User: The target is Metallo-beta-lactamase domain-containing protein 1 from Actinomycetes bacterium.

Target sequence: MAELHVLSEGYVREDGERVASTVTFVRDGGALIVIDPGMVASRERILEPLAALGVRPEDVTDVVLSHHHPDHAMHAGLFASARVHDHWAWYRGDRWAEREAEGFHLGPDVWLMGTPGHTAEDVSTVVRTAQGLVVCTHLWWDASGPAEDPLAEDPRALHASRARVLSLPELARIVPGHGPAFTPGPGTPS

Starting minibinder: GKFTEKEKRRLKYMMYISMIYMWEDLMEQAEEENGELSEEEQQRLYKMIMRMYQQVQEALERLFEQ

Structure prediction before any mutation:
Amino acid sequence: MAELHVLSEGYVREDGERVASTVTFVRDGGALIVIDPGMVASRERILEPLAALGVRPEDVTDVVLSHHHPDHAMHAGLFASARVHDHWAWYRGDRWAEREAEGFHLGPDVWLMGTPGHTAEDVSTVVRTAQGLVVCTHLWWDASGPAEDPLAEDPRALHASRARVLSLPELARIVPGHGPAFTPGPGTPS
Amino acid sequence: GKFTEKEKRRLKYMMYISMIYMWEDLMEQAEEENGELSEEEQQRLYKMIMRMYQQVQEALERLFEQ
């Protein structure tokens, strides 16, 4: 079973003038994974919680980018030793390896899922914990949705992707792009 | 056009990945010279980075249309 820790809760405030990504850490055996290390109030909002977990930046093995918008990606370079993953490939230094995101495992209990909508190449990370599945995803900005993502490149694909995630057996929690983790239920925008 | 879909994808994502490392180098240098950035400075930097990202996307779109 993997361990999941939200390092920094994201937000969208002041009608989009102030933005931060939700930054998440996952440990799954030897896999030490940071998801969406993007805009945060300071780099210490990422580094201090990692240090409290005994994790140095050089220990991180993988970074996952839900998509390439800078508010989800701009601090990925803190993790110089990591493979950086997007929908198409992972990259490390001057090397890259194309692979299918859908079903690609970073550890025995952590895998990627293709979830287009906000961008055509969005990817979500599925994490099997002792409490059930947690999905780290930009399909929702926060627990309120929004019901319609005003920036979605393909709204129909976004709603189809939301439906796929919400249908996962044993889904326990969603970690959204710009808010705290939440428990999905009947009121969760689909 | 002059580029296959695979070539377009390679160029796009190599550019995005290169920008990530450039952003980190710039931020690290700024903190070495001026100390830890305040939240307001981080938000300003983010907006500059977002502008650069959008300009690169537009340039790639123009290149791919040739």

Reply: All structures and binding outcomes here are computed predictions, with no experiment behind them.

User: The first trial is p.Arg9Tyr, in the binder's first helix. Arg9 rests against the target's Trp88 and forms a salt bridge with Glu98. What happens?

Reply: It scores far below the starting design. Tyr9 touches the target's His68, Trp88 and Glu121 and hydrogen-bonds to Asp86, but the bridge is gone, as is the one from binder Lys12 to Glu121. A rigid, neutral ring probably suits this acidic patch less well than arginine.

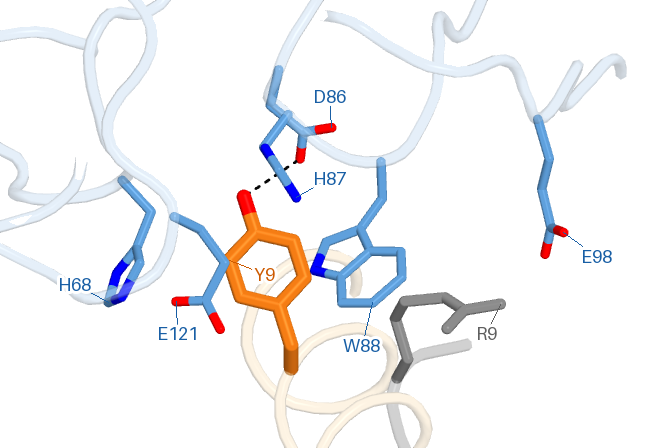
p.Arg9Tyr beside target His68, Asp86, Trp88, Glu98 and Glu121, with the old side chain gray, the new one orange and target residues blue. Here and below, any dashes link polar atoms that lie close in one sampled model; only those that persist from model to model count as bonds in the text.

User: What about p.Arg9Lys, at the same position by the target's Trp88 and Glu98?

Reply: It ranks worse than the start. Lys9 still meets Trp88 but makes no bridge to Glu98. Positive charge alone seems insufficient, so arginine's reach and flat guanidinium group may matter.

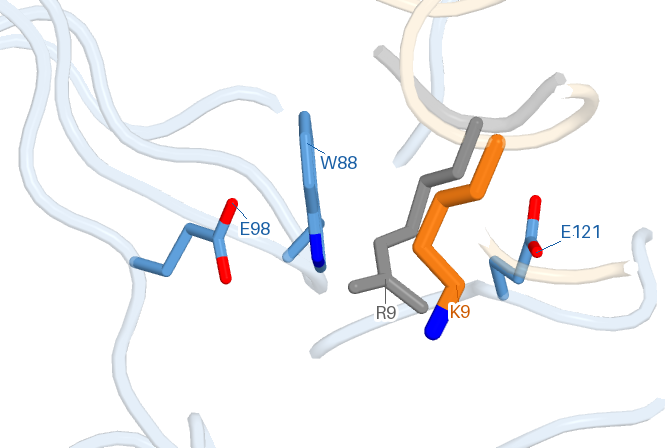
p.Arg9Lys with target Trp88, Glu98 and Glu121.

User: Tyr16, also in the first helix, lies against the target's His68. How does p.Tyr16Lys fare?

Reply: Computed binding goes down sharply. Lys16 still reaches His68, though a thin, charged chain probably covers it less well than a broad ring. Binder Lys12 also loses its bridge to target Glu121.

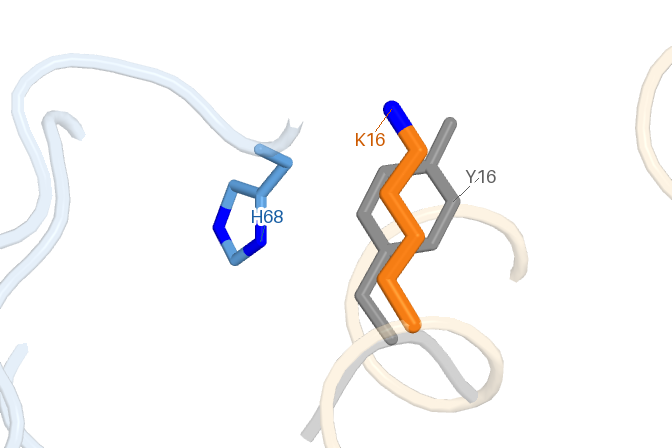
p.Tyr16Lys with target His68.

User: In the second helix, Gln43 touches the target's Arg18 and Met39 and hydrogen-bonds to the Val19 backbone. What does p.Gln43Phe do?

Reply: The variant is predicted to bind more weakly than the start. Phe43 contacts the target's Glu17, Arg18, Val19 and Met39 but cannot make the hydrogen bond, and binder Glu39 loses its bridge to Arg18. The added surface apparently fails to repay those polar losses.

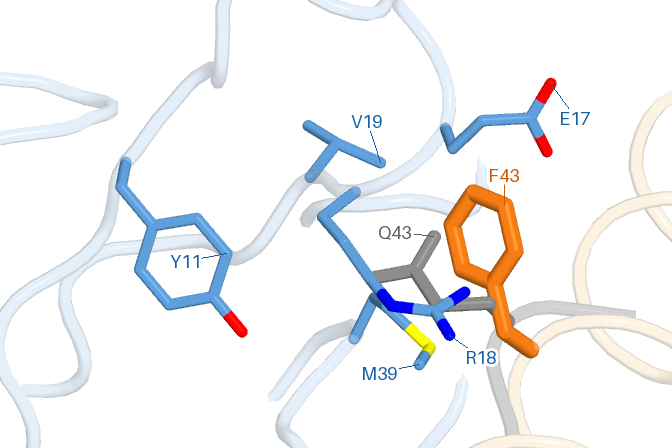
p.Gln43Phe with target Tyr11, Glu17, Arg18, Val19 and Met39.

User: Glu36, in the loop between the binder's helices, sits near a like charge, the target's Glu44. And p.Glu36Met?

Reply: That ranks much worse. Met36 has no lasting contact with the target, and removing the apparent repulsion should have helped, so the local contacts don't explain it. Binder Glu40 loses its bridge to target Arg18, which may reflect a change in the loop.

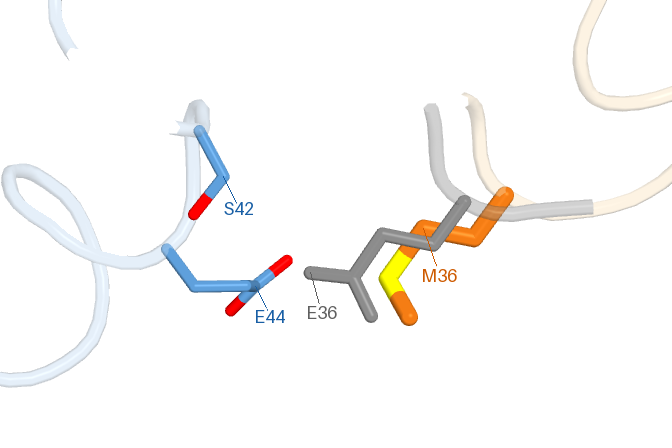
p.Glu36Met with target Ser42 and Glu44.

User: Glu31, late in the first helix, makes a salt bridge with the target's Arg43. How does p.Glu31Trp compare?

Reply: It scores well below the start. Trp31 leans on Arg43, while binder Glu28 picks up a bridge to that arginine. Neither seems to make up for the original charge pair.

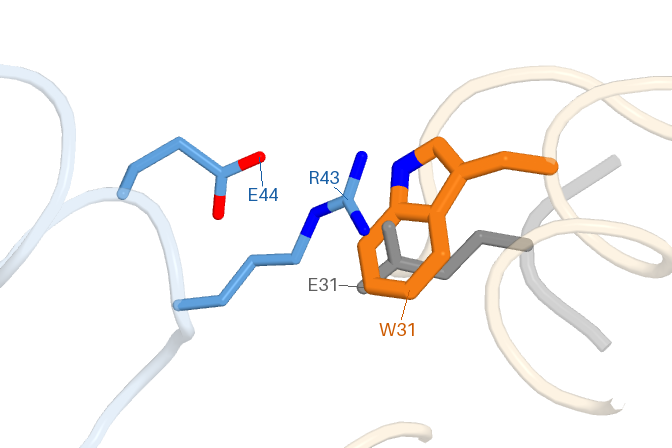
p.Glu31Trp with target Arg43 and Glu44.

User: Next is p.Met14Arg, in the first helix, where methionine touches the target's Trp96.

Reply: Computed binding goes up, and this becomes the running best. Arg14 touches the same Trp96 and nothing changes elsewhere, so the contacts alone don't account for the gain. A cation–π attraction between arginine and the indole ring is one possibility.

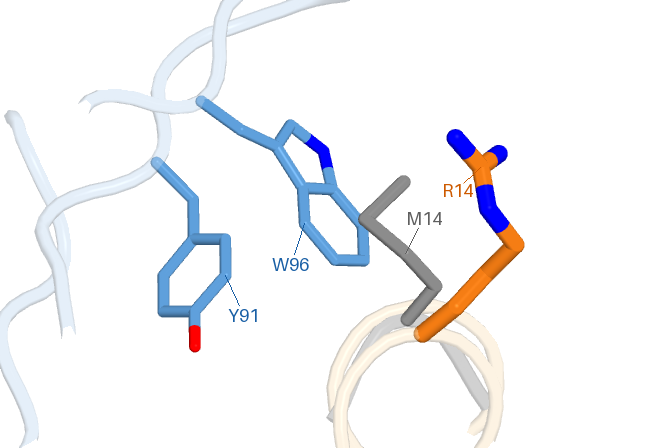
p.Met14Arg with target Tyr91 and Trp96.

User: With Arg14 carried forward, what about p.Tyr13Asp? This first-helix tyrosine nestles against the target's His68, Asp86 and Trp88 and hydrogen-bonds to Glu121.

Reply: It ranks worse than the running best. Asp13 hydrogen-bonds to His68 and Trp88 but brings a negative charge close to Glu121. The binder shifts, and its Arg9 leaves the target's Trp88 and Glu98. Repulsion and the missing ring are the likely causes.

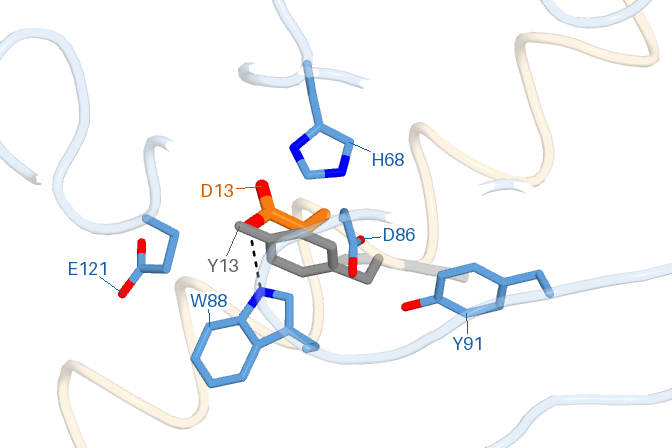
p.Tyr13Asp with target His68, Asp86, Trp88, Tyr91 and Glu121.

User: Met27, in the first helix, sits against the target's Met74 and His75. What follows from p.Met27Tyr?

Reply: This design is predicted to bind more tightly and takes over as the running best. Tyr27 keeps both neighbors and also reaches the target's Arg43, while binder Glu24 gains a hydrogen bond to His75. The larger ring plausibly fills this site better and gives the arginine a flat surface to rest on.

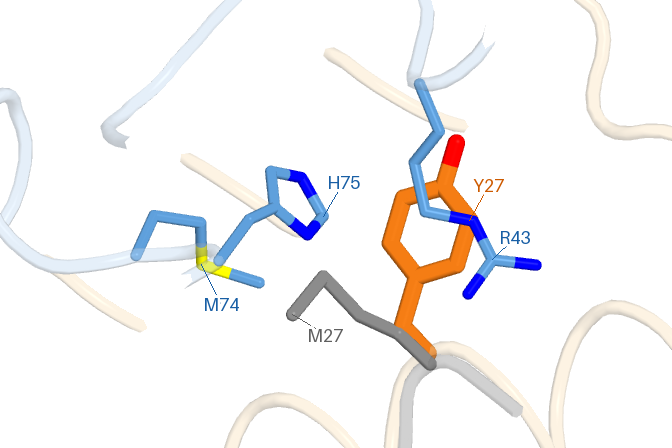
p.Met27Tyr with target Arg43, Met74 and His75.

User: The running best now carries Arg14 and Tyr27, and its Arg9 touches only the target's Trp88. How does p.Arg9Glu do?

Reply: It scores below the running best. Glu9 still contacts Trp88, but binder Tyr13 loses touch with target Asp86. An acid probably fits poorly in this acidic neighborhood, and with tyrosine and lysine also falling short, the preference looks specific to arginine.

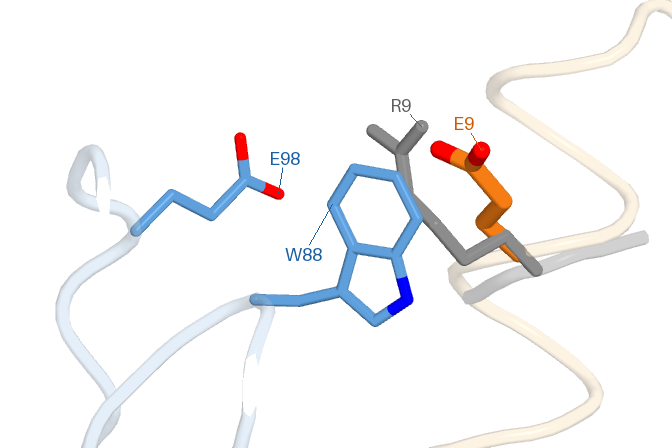
p.Arg9Glu with target Trp88 and Glu98.

User: Tyr53, in the second helix, spans the target's His68, His69 and Pro70. What is the effect of p.Tyr53His?

Reply: Computed binding goes down. His53 retains only Pro70, suggesting that the smaller ring cannot cover the histidines of this target loop.

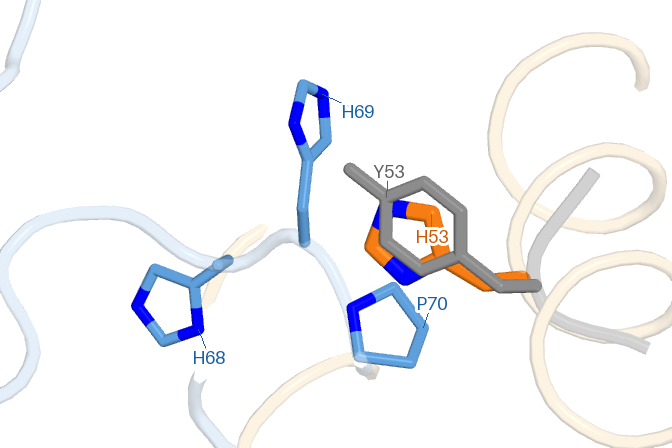
p.Tyr53His with target His68, His69 and Pro70.

User: Glu39, early in the second helix, lies along the target's Arg18 and forms a salt bridge with it. And p.Glu39Asn?

Reply: Weaker binding is predicted. Asn39 only grazes the target's Ala41, and binder Tyr46 loses hydrogen bonds to the target's Val40 backbone and His75. Asparagine probably lacks both the length and the charge to hold Arg18.

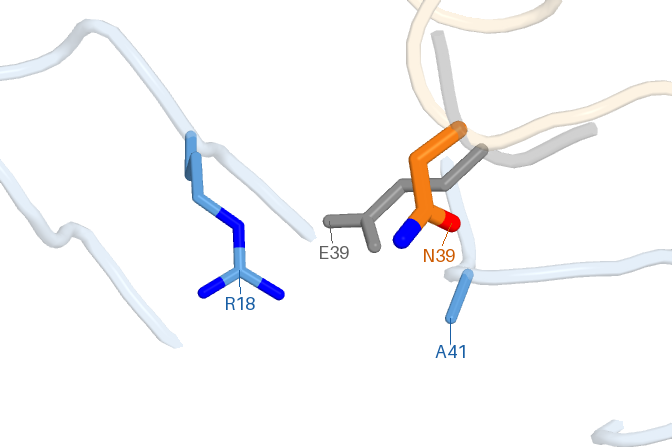
p.Glu39Asn with target Arg18 and Ala41.

User: Back at Tyr16, which lies against the target's His68, how does p.Tyr16His compare?

Reply: It ranks worse than the running best. His16 keeps the contact, so the reason is not obvious. Taken with the lysine result, it suggests that tyrosine's larger aromatic face is what suits His68.

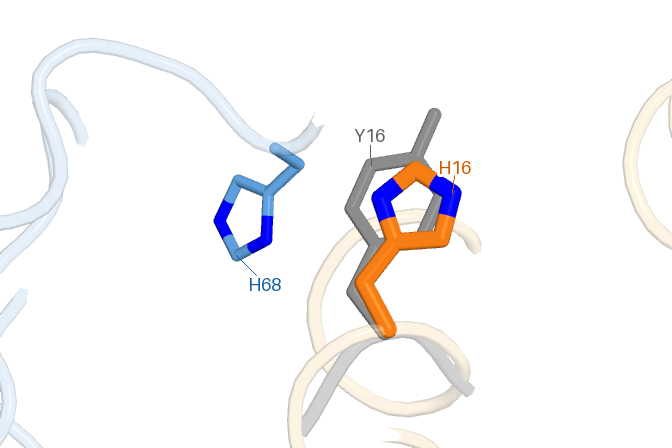
p.Tyr16His with target His68.

User: In the first helix, Arg10 now forms a salt bridge with the target's Glu98. What does p.Arg10Phe give?

Reply: The variant scores below the running best. Phe10 settles against target Trp96, the bridge disappears, and binder Tyr46 again loses its hydrogen bonds. The charge pair appears to be worth more here than an aromatic contact.

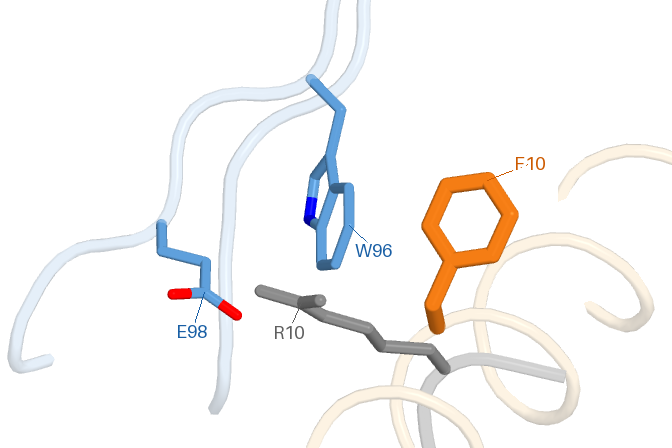
p.Arg10Phe with target Trp96 and Glu98.

User: What about p.Glu31Asp, at the binder glutamate that pairs with the target's Arg43?

Reply: Computed binding goes down. Asp31 has the same charge but hardly reaches Arg43. Together with the tryptophan result, this implies that the position needs both a negative charge and glutamate's length.

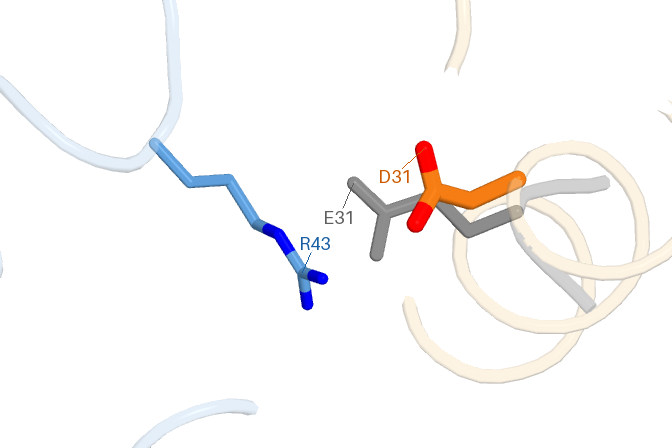
p.Glu31Asp with target Arg43.

User: Gln42, in the second helix, hydrogen-bonds to the backbone of the target's Val40 and Ala41. How does p.Gln42Val fare?

Reply: It ranks about the same, and the running best stays as it is. Val42 merely brushes those residues and cannot hydrogen-bond through its side chain. The bonds may contribute little, perhaps because water can satisfy the same backbone groups.

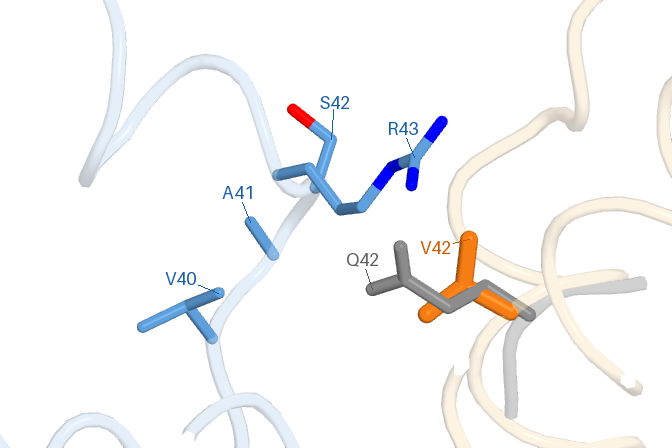
p.Gln42Val with target Val40, Ala41, Ser42 and Arg43.

User: Glu24, in the first helix, bridges to the target's Arg43, hydrogen-bonds to His75 and touches Gly77 and Leu78. What happens with p.Glu24Trp?

Reply: It is predicted to bind more weakly. Trp24 touches the same residues without the bridge or the hydrogen bond. Binder Ile20, Tyr21 and Trp23 also lose contact with target Ala76, Gly77 and Ala73, respectively, as though the bulky ring props the helix away.

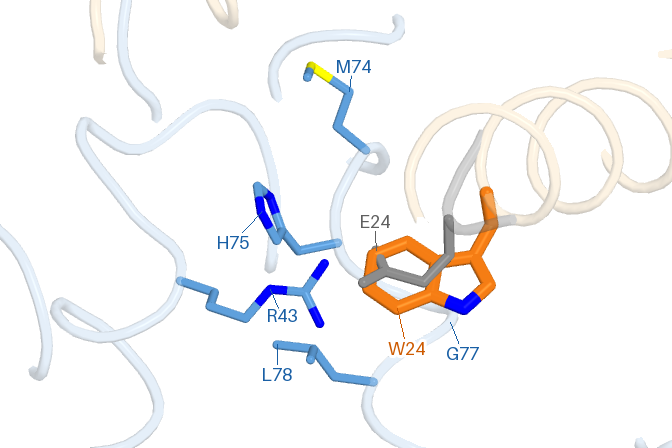
p.Glu24Trp with target Arg43, Met74, His75, Gly77 and Leu78.

User: Which design comes out best overall?

Reply: The one with p.Met14Arg + p.Met27Tyr. It ranks better than the start, and its interface is predicted with confidence.

Final sequence: GKFTEKEKRRLKYRMYISMIYMWEDLYEQAEEENGELSEEEQQRLYKMIMRMYQQVQEALERLFEQ

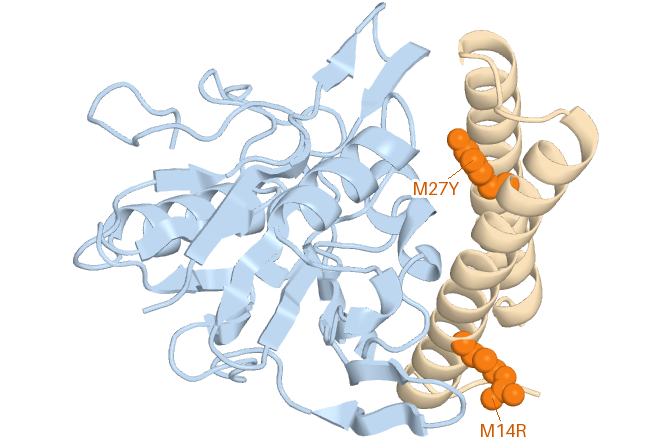
The whole final complex, with the target pale blue, the binder pale orange and the side chains that differ from the start as orange spheres.

User: So what does this target want from a binder?

Reply: The predictions favor arginines at binder positions 9, 10 and 14, facing the target's Trp88, Glu98 and Trp96, respectively. They favor tyrosines at 13, 16 and 53 around the target's His68, and another at 27 against Arg43, Met74 and His75. Glutamates are preferred at 24 and 31 for the target's Arg43 and at 39 for Arg18.

Binder Ile17, Ile20, Tyr21, Trp23, Tyr46, Ile49 and Met50 supply further modelled packing, though no trial tests them. Position 42 tolerates valine, whereas Glu36 and Gln43 each score above the hydrophobic replacement tried.

The predictions argue against trading salt bridges for aromatic bulk, shortening side chains that must reach a partner, shrinking the tyrosines around the target's His68, and placing acids at binder positions 9 or 13.